# Antibody swaps against a bacterial plasmid stabilization protein

The target is a bacterial plasmid stabilization protein: MKVVFLNSFKKDLQRLTNAKLKQQIKEVIIAAENAQNINKLNGIKKMKGHPFAYRIRIGDYRLGFYLDENTIVMTRLLKRSDIYKVFP

The starting antibody Fv, each chain numbered sequentially: VH: QITLKESGPTLVKPTQTLTLTCTVSGFPLAYSNINWIRQPPGKALEWLGVIWLDGDKEYNAAFMSRLTITKDNSKNQVVLTMNNMDPVDTATYYCARSPADPERGRLIYWGQGTLVTVSS VL: DIQMTQSPSSLSASVGDRVTITCKASQDISNKLAWYQQKPGKAPKLLIYDASNRYTGVPDRFSGSGYGTDFTFTISSLQPEDIATYFCQQSYSHPYTFGQGTKLEIK

A model of the two together, with the target as the first chain:
């Protein structure tokens, strides 16, 4: 599937310093690019009450994205304690 | 079923500030990129700017000094503010939804437009 | 800014005719061109995106082609309901820019 990145996601990613976490996120992005169906992605969950909004669990972090025109729009990447204040 | 509707004053005096509201229905604004476009009578359309679903904004440099776009996801509303209006700003103003992918600038859903006349 | 030059400015044709409208970009825009239909007093409607892709629900008589700077929009068999102004838009870079339009009338 096509994957694109909003500026909010790029800024969230730039704040991360943990190399292992960055590698896990890279692997998630590659898996998303290769997937035919988002339901095949590990740790994925559709956001209840929010059409087109999804999140992927990566340890204590959540990767929030929207699905639009068969394109994954990477939106936020924050700790579980913070992401649902701003995403969806 | 996605609809957009522009609302606001139809007559504005020179130097005044124009405020237009785009109301989005049938689709949550939180998942929408909303563009503002205007069409002066008998002239080509002019793209004014966009507010992305994450709240980031981009303006046409020609209007940037007097243009502000904001949104309120809870009200499904996008607001255009344009300062220091002049008679040359007389146009039909549209809001339009583009795909979430920022590389896809096609304008899929348009409002009906609202004619704004700037005169004394 | 990328200038979009559209030709012709107006055009009159009969039902059943093949209609061709051209759009030229002032620089290479790849395939990032859309075509719109605007009827009097109505909002524009997207017909073609990425130069050649018909948007959902658009009749087969509408088509587009081109790459780089030169683009063509065609109505293969004009229908009465096709009376409108047609215009192109580049989506290669901001600000998005539009052709001046082609007013299509039926004889």
């Amino acid at each position: 599937m096509k994957v694109v990145f909003l500026n909010s996601f790029k800024k969230d990613l730039q704040r991360l310093t943990n190399a292992k976490l960055k590698q896990q996120i890279k692997e998630v992005i590659i898996a998303a690019e290769n997937a035919q169906n988002i339901n095949k992605l590990n740790g994925i969950k559709k956001m209840k009450g929010h059409p087109f909004a999804y999140r992927i669990r990566i340890g204590d972090y959540r990767l929030g994205f929207y699905l639009d025109e068969n394109t994954i729009v990477m939106t936020r990447l924050l700790k579980r304690s913070d992401i649902y204040k701003v995403f969806p | 079923q996605i609809t957009l509707k522009e609302s606001g004053p139809t007559l504005v005096k020179p130097t005044q500030t124009l405020t237009l509201t785009c109301t989005v229905s049938g689709f949550p604004l939180a998942y929408s990129n909303i563009n503002w476009i205007r069409q002066p009578p008998g002239k080509a359309l002019e793209w004014l700017g966009v507010i992305w679903l994450d709240g980031d904004k981009e303006y046409n440099a020609a209007f940037m000094s007097r243009l502000t776009i904001t949104k309120d996801n809870s009200k499904n509303q996008v607001v255009l503010t344009m300062n220091n209006m002049d008679p040359v700003d007389t146009a039909t103003y549209y809001c339009a939804r583009s795909p979430a992918d920022p590389e896809r600038g096609r304008l899929i859903y348009w409002g009906q437009g609202t004619l704004v006349t700037v005169s004394s | 800014d990328i200038q979009m030059t559209q030709s012709p400015s107006s055009l009159s044709a009969s039902v059943g005719d093949r209609v061709t409208i051209t759009c030229k970009a002032s620089q290479d825009i790849s395939n990032k061109l859309a075509w719109y239909q605007q009827k009097p007093g109505k909002a524009p409607k997207l017909l073609i995106y990425d130069a050649s892709n018909r948007y959902t629900g658009v009749p087969d008589r509408f088509s587009g082609s081109g790459y780089g700077t030169d683009f063509t929009f065609t109505i293969s068999s004009l229908q009465p309901e096709d009376i409108a102004t047609y215009f192109c838009q580049q989506s290669y870079s901001h600000p998005y820019t539009f052709g001046q339009g082609t007013k299509l009338e039926i004889k």

Nothing here comes from measurement; every structure and every effect on binding is predicted.

## The heavy loops over the target's strands

Trial 1 is heavy p.Tyr31Leu + p.Ala100Lys + p.Asp101Tyr. Heavy Tyr31 contacts target His50, Pro51 and Tyr66, the heavy Ala100 backbone hydrogen-bonds to target Asp68, and heavy Asp101 pairs with target Lys2. Here's my read on the prediction: probably a large loss in affinity. No reliable pose emerges, so I can't assign blame.

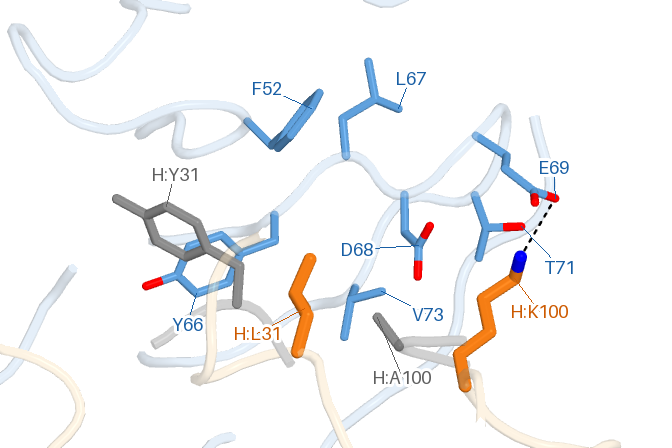
Heavy p.Tyr31Leu + p.Ala100Lys near target Tyr66 and Asp68, with old side chains gray, new ones orange and target residues blue. Only one of the repeated predictions is pictured each time, with dashes for its possible hydrogen bonds; the text follows the consensus of the predictions, so the two can differ.

Trial 2 is heavy p.Pro99His + p.Asp101Thr + p.Ile108Tyr. The proline rests against target Glu69, the isoleucine grazes it, and the aspartate salt-bridges target Lys2. This binder is predicted to badly underperform the incumbent, the best design so far and still the starting one. Its placement is uncertain; losing proline may loosen CDR-H3.

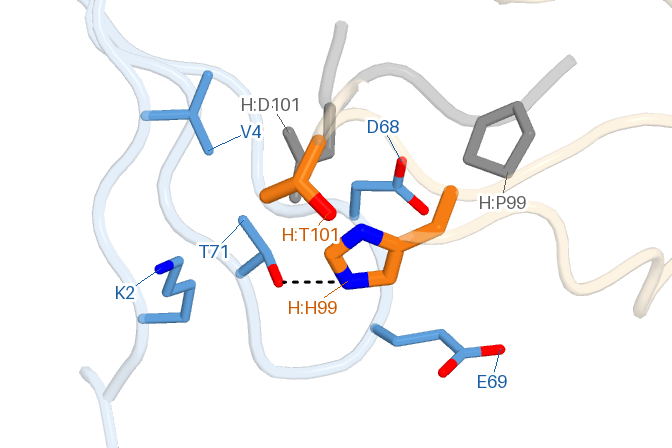
Heavy p.Pro99His + p.Asp101Thr near target Lys2 and Glu69.

Trial 3 is heavy p.Leu53Ile + p.Pro99Arg + p.Pro102Trp. Heavy Leu53 touches target Leu6 and Tyr66, heavy Pro99 meets target Glu69, and heavy Pro102 covers target Val4 and Leu6. These swaps sharply reduce predicted affinity. No dependable complex results, perhaps because replacing two prolines reshapes the loop.

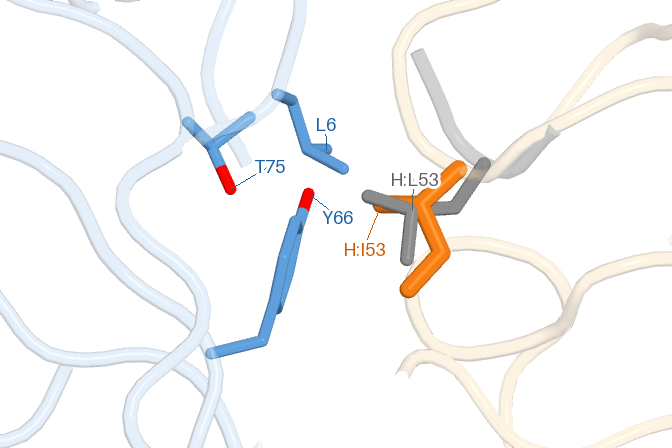
Heavy p.Leu53Ile beside target Leu6 and Tyr66.

Trial 4 is heavy p.Tyr31Trp + p.Asp56Glu + p.Pro102Leu. The tyrosine hydrogen-bonds to target His50 and the aspartate to target Asn7, while the proline lies on target Val4 and Leu6. According to the structural model, binding decreases greatly. The pose is too uncertain to explain why.

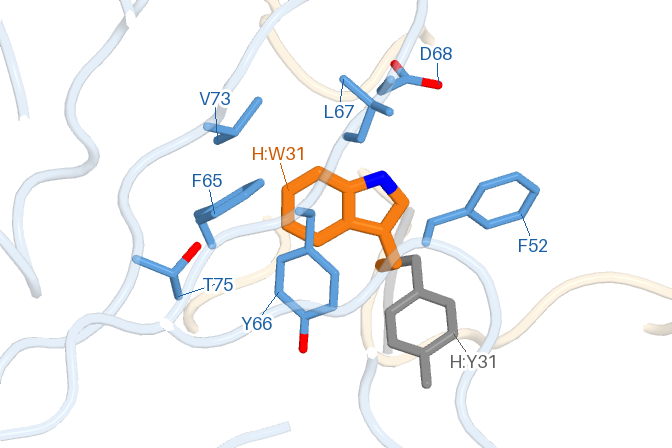
Heavy p.Tyr31Trp overlaid on the incumbent's pose, near target Phe52 and Tyr66.

## Around target Glu69 and Tyr66

Trial 5 is heavy p.Arg106Tyr + p.Ile108Arg + light p.Asn53Thr. Heavy Arg106 salt-bridges target Glu69, heavy Ile108 brushes it, and light Asn53 has no lasting contact. Following these swaps, the modelled complex shows roughly unchanged binding. Heavy Tyr106 hydrogen-bonds to target Glu69, and the pose shifts: heavy Phe27 and Pro28 reach target Tyr66 as heavy Leu53 leaves it. Gains and losses may cancel, and the incumbent stays.

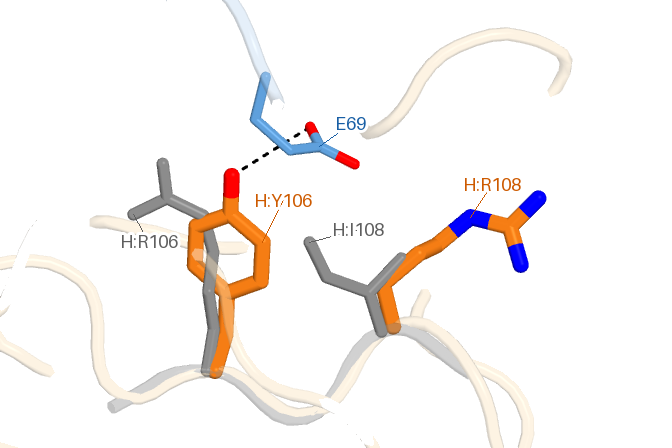
Heavy p.Arg106Tyr + p.Ile108Arg beside target Glu69, with the old binder overlaid on the new pose.

Trial 6 is heavy p.Ala30Leu + p.Tyr31Ile + p.Arg106Tyr. The alanine grazes target Tyr66, the tyrosine lies against target His50, Pro51 and Tyr66, and the arginine pairs with target Glu69. The binder is now predicted to bind far more readily, and it becomes the incumbent.

In a shifted pose, heavy Ile31 sits on target Leu6, Tyr66 and Val73. Heavy Leu30 only skims target Leu6, and heavy Tyr106 has no stable partner. Heavy Pro28 gains target Tyr66, while heavy Asp54 loses its hydrogen bond to the target Ser8 backbone. I suspect compact, branched isoleucine suits this hydrophobic patch, though no swap is isolated.

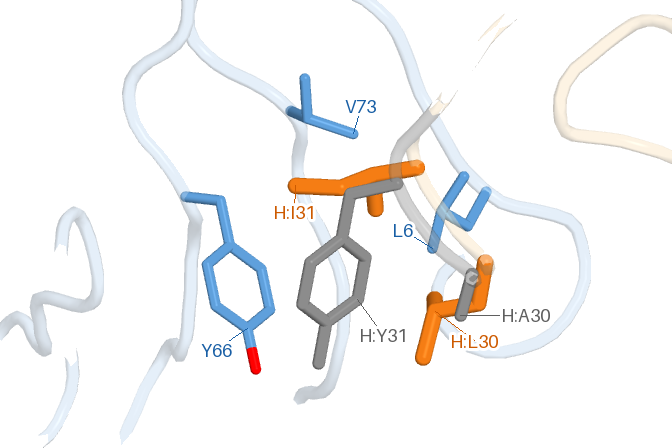
Heavy p.Ala30Leu + p.Tyr31Ile near target Leu6, Tyr66 and Val73, with the old binder overlaid on the new pose.

Trial 7 is heavy p.Ile31Glu + p.Leu53Phe + p.Arg104Leu. The isoleucine occupies that patch, the leucine touches target Leu6, and the arginine hydrogen-bonds to the target Glu69 backbone. My read on the model: probably a steep loss in affinity. There is no trustworthy pose, but burying a carboxylate among nonpolar side chains would plausibly be costly.

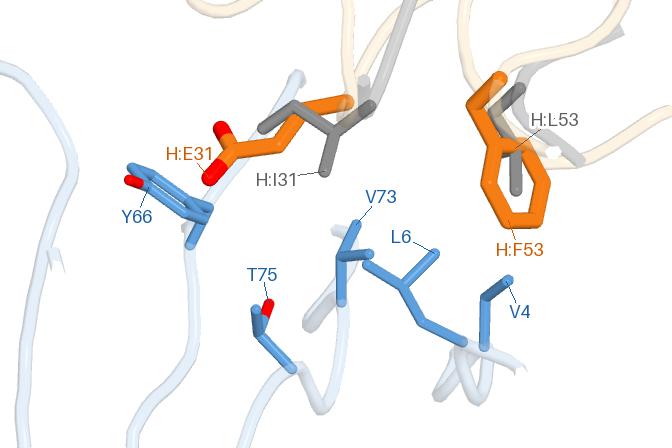
Heavy p.Ile31Glu + p.Leu53Phe overlaid on the incumbent's pose, near target Leu6, Tyr66 and Val73.

Trial 8 is heavy p.Pro99Tyr + p.Arg104Tyr + p.Ile108Lys, replacing residues that all contact target Glu69. This binder falls far short of the incumbent in predicted binding. Its position is unresolved; a lysine near that acid apparently cannot make up for the disruption.

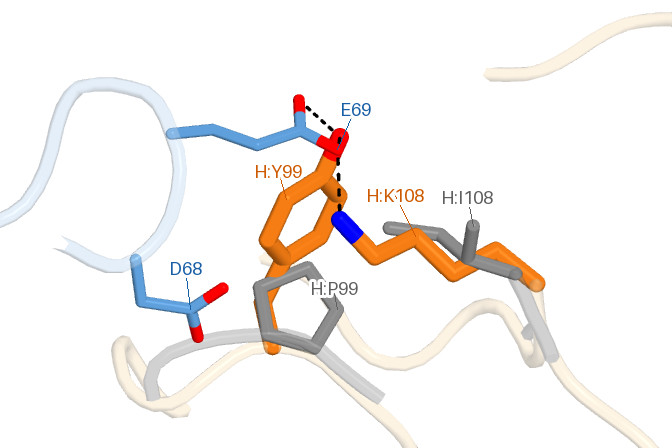
Heavy p.Pro99Tyr + p.Ile108Lys near target Asp68 and Glu69.

## Target Lys2 and the neighbouring hydrophobic surface

Trial 9 is heavy p.Asp54Asn + p.Asp101Tyr + light p.His94Leu. Heavy Asp54 grazes target Asn7, heavy Asp101 now touches target Lys2 without a salt bridge, and light His94 makes no consistent contact. The swaps enhance predicted affinity, and all three are carried forward.

Heavy Tyr101 lies against target Lys2, while the other two positions stay peripheral. Heavy Leu53 gains target Val4, and heavy Arg104 gains a hydrogen bond to target Thr71. An aromatic ring may suit lysine's hydrocarbon stem, but the credit belongs to the set.

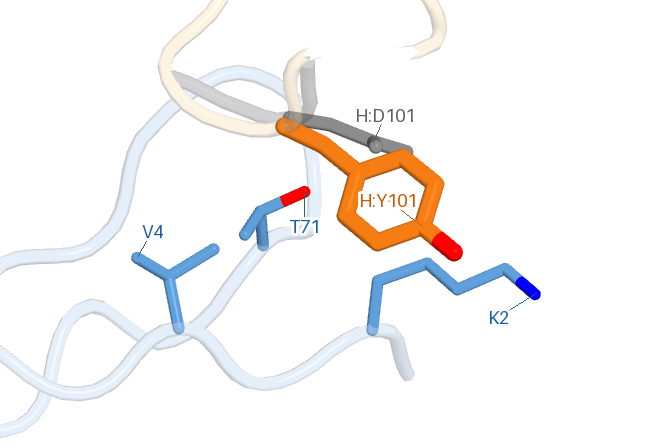
Heavy p.Asp101Tyr near target Lys2, Val4 and Thr71.

Trial 10 is heavy p.Pro28Val + p.Leu30Phe + p.Leu53Glu. Heavy Pro28 rests on target Tyr66, heavy Leu30 skims target Leu6 and Thr75, and heavy Leu53 covers target Val4 and Leu6. According to the model, binding drops steeply. No convincing pose remains, and placing a charge against valine and leucine is my main suspect.

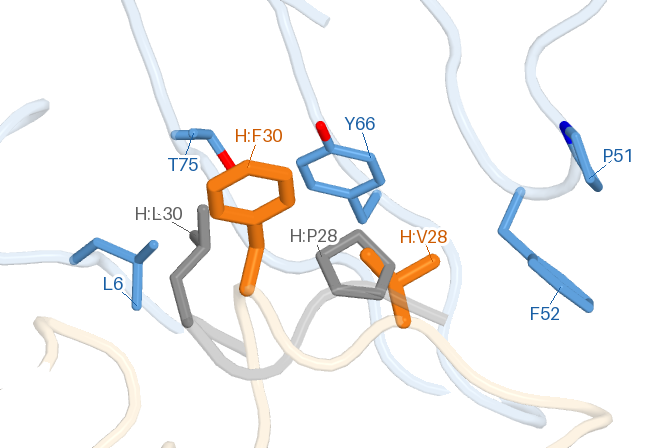
Heavy p.Pro28Val + p.Leu30Phe near target Leu6, Phe52 and Tyr66.

Trial 11 is heavy p.Ile31Tyr + p.Tyr101Asp + p.Leu107Phe. The isoleucine contacts target Tyr66 and Val73, the tyrosine meets target Lys2, and the leucine has no regular target partner. Following these swaps, the modelled complex shows severely impaired binding. Heavy Tyr31 touches target Leu6, Tyr66 and Thr75 but misses Val73, while heavy Asp101 still meets target Lys2. The contacts gained in trial 9 disappear. The larger ring may seat the loop less well.

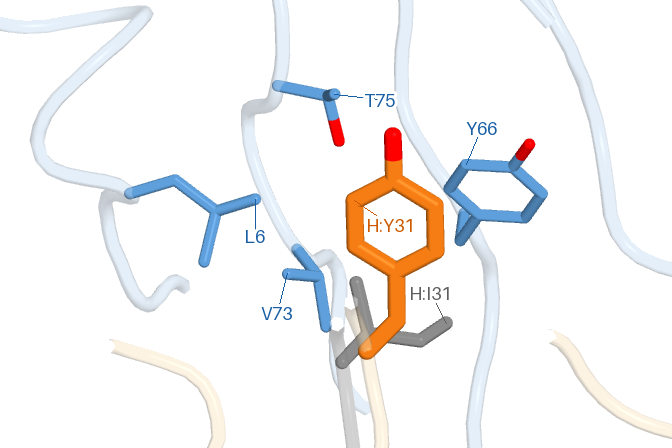
Heavy p.Ile31Tyr among target Leu6, Tyr66, Val73 and Thr75.

Trial 12 is heavy p.Ile31Tyr + p.Tyr101Asp + light p.Tyr55Arg. The heavy residues start with the same contacts, and light Tyr55 leans on and hydrogen-bonds to target Glu69. The binder is now expected to bind far less readily. The heavy positions behave as in trial 11, and light Arg55 fails to engage target Glu69 despite its opposite charge. The repeat points toward the shared heavy swaps.

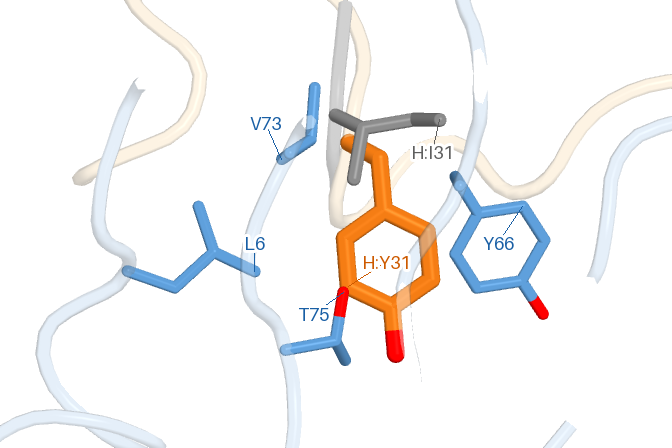
Heavy p.Ile31Tyr beside target Tyr66 and Val73.

## CDR-H3 and target Asp68 to Thr71

Trial 13 is heavy p.Tyr101Asp + p.Arg104Lys + p.Ile108Asn. The tyrosine touches target Lys2, the arginine hydrogen-bonds to target Thr71 and the Glu69 backbone, and the isoleucine rests on target Glu69. My read on this prediction: probably no real difference, so the incumbent stays.

Heavy Asp101 salt-bridges target Lys2, heavy Lys104 disengages, and heavy Asn108 and Tyr106 hydrogen-bond to target Glu69 as heavy Pro99 leaves it. Tolerance of aspartate here makes heavy Tyr31 the likelier culprit in trials 11 and 12, although these new polar contacts could be masking a cost.

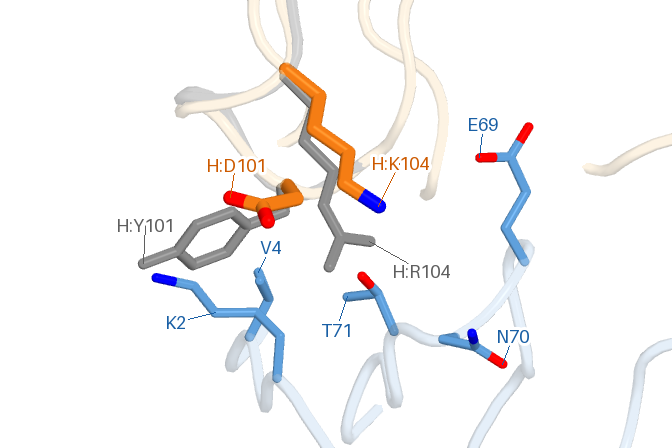
Heavy p.Tyr101Asp + p.Arg104Lys near target Lys2, Glu69 and Thr71.

Trial 14 is heavy p.Tyr101Pro + p.Arg104Gly + p.Ile108Pro, replacing the same partners of target Lys2, Thr71 and Glu69. This binder greatly underperforms the incumbent in computed binding. It cannot be placed reliably; two prolines and a glycine probably distort CDR-H3 while stripping away useful side chains.

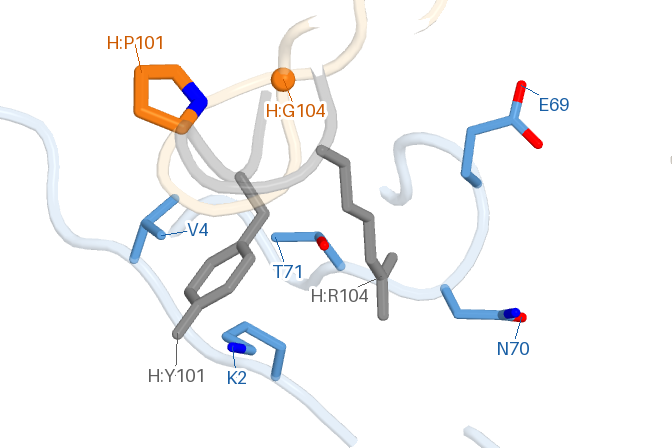
Heavy p.Tyr101Pro + p.Arg104Gly near target Lys2, Glu69 and Thr71.

## Heavy position 31 and the adjoining loops

Trial 15 is heavy p.Ile31Thr + p.Arg97Gly + p.Ile108Thr. Heavy Ile31 contacts target Tyr66 and Val73, heavy Arg97 salt-bridges target Asp68, and heavy Ile108 touches target Glu69. These swaps strongly reduce predicted affinity. Without a credible pose, I can only infer that losing the charge pair and some nonpolar surface hurts.

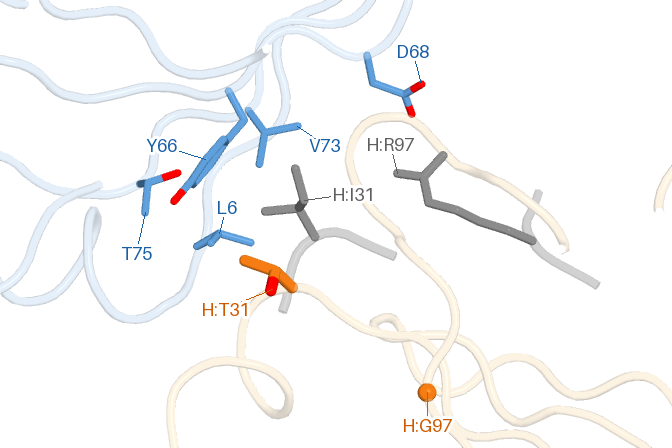
Heavy p.Ile31Thr + p.Arg97Gly near target Tyr66, Asp68 and Val73.

Trial 16 is heavy p.Ile31Trp + p.Leu53Gly + p.Pro99His. The isoleucine sits on target Tyr66 and Val73, the leucine on target Val4 and Leu6, and the proline on target Glu69. According to the model, binding decreases sharply. The geometry is unresolved, but tryptophan may crowd the patch while glycine leaves its neighbours uncovered.

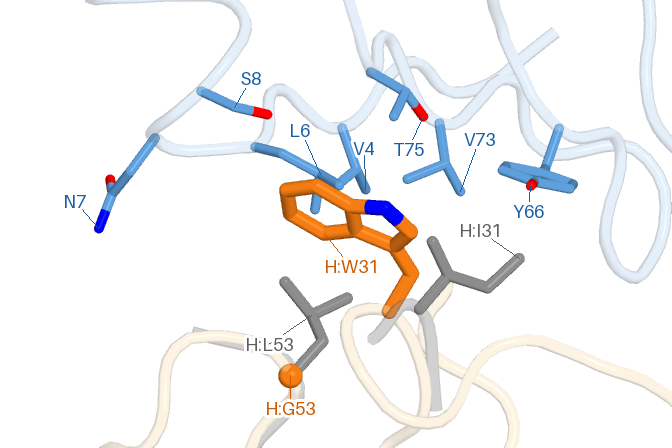
Heavy p.Ile31Trp + p.Leu53Gly overlaid on the incumbent's pose, near target Val4, Leu6 and Tyr66.

## The whole interface

The best design comes from trial 9 and is predicted to bind far better than the start, with moderate confidence in its interface. It carries heavy p.Ala30Leu + p.Tyr31Ile + p.Asp54Asn + p.Asp101Tyr + p.Arg106Tyr + light p.His94Leu.

Its sequence: VH: QITLKESGPTLVKPTQTLTLTCTVSGFPLLISNINWIRQPPGKALEWLGVIWLNGDKEYNAAFMSRLTITKDNSKNQVVLTMNNMDPVDTATYYCARSPAYPERGYLIYWGQGTLVTVSS VL: DIQMTQSPSSLSASVGDRVTITCKASQDISNKLAWYQQKPGKAPKLLIYDASNRYTGVPDRFSGSGYGTDFTFTISSLQPEDIATYFCQQSYSLPYTFGQGTKLEIK

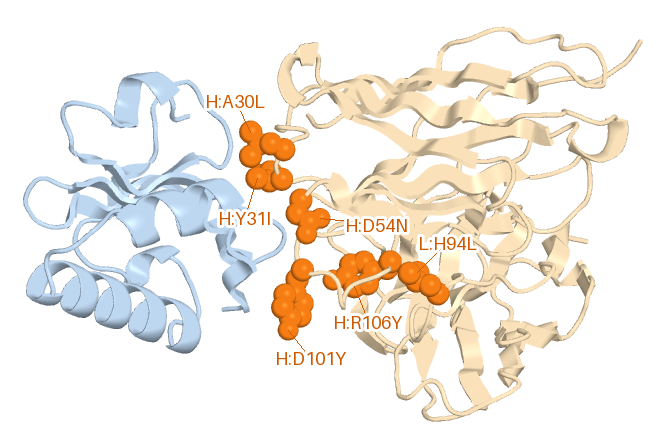
The whole complex, target pale blue and binder pale orange, with side chains that differ from the start as orange spheres.

The predictions favor moderately sized nonpolar side chains on the target's hydrophobic surface: heavy Ile31 on target Tyr66 and Val73, and heavy Leu53 on target Val4 and Leu6. Alongside them, heavy Pro28 meets target Tyr66, and heavy Ile2 and Phe27 cover target Phe52.

At the acidic edge, they favor heavy Arg97 and the heavy Ala100 backbone against target Asp68, with heavy Pro99 and light Tyr55 at target Glu69. Heavy Tyr101, Arg104 and Ile108 serve target Lys2, Thr71 and Glu69, though aspartate, lysine and asparagine together do about as well.

Since swaps always came in groups, the warnings are inferences. The predictions argue against aromatic or polar residues at heavy 31, against replacing heavy Leu53 or the CDR-H3 prolines, and against adding positive charge merely because a target acid is nearby.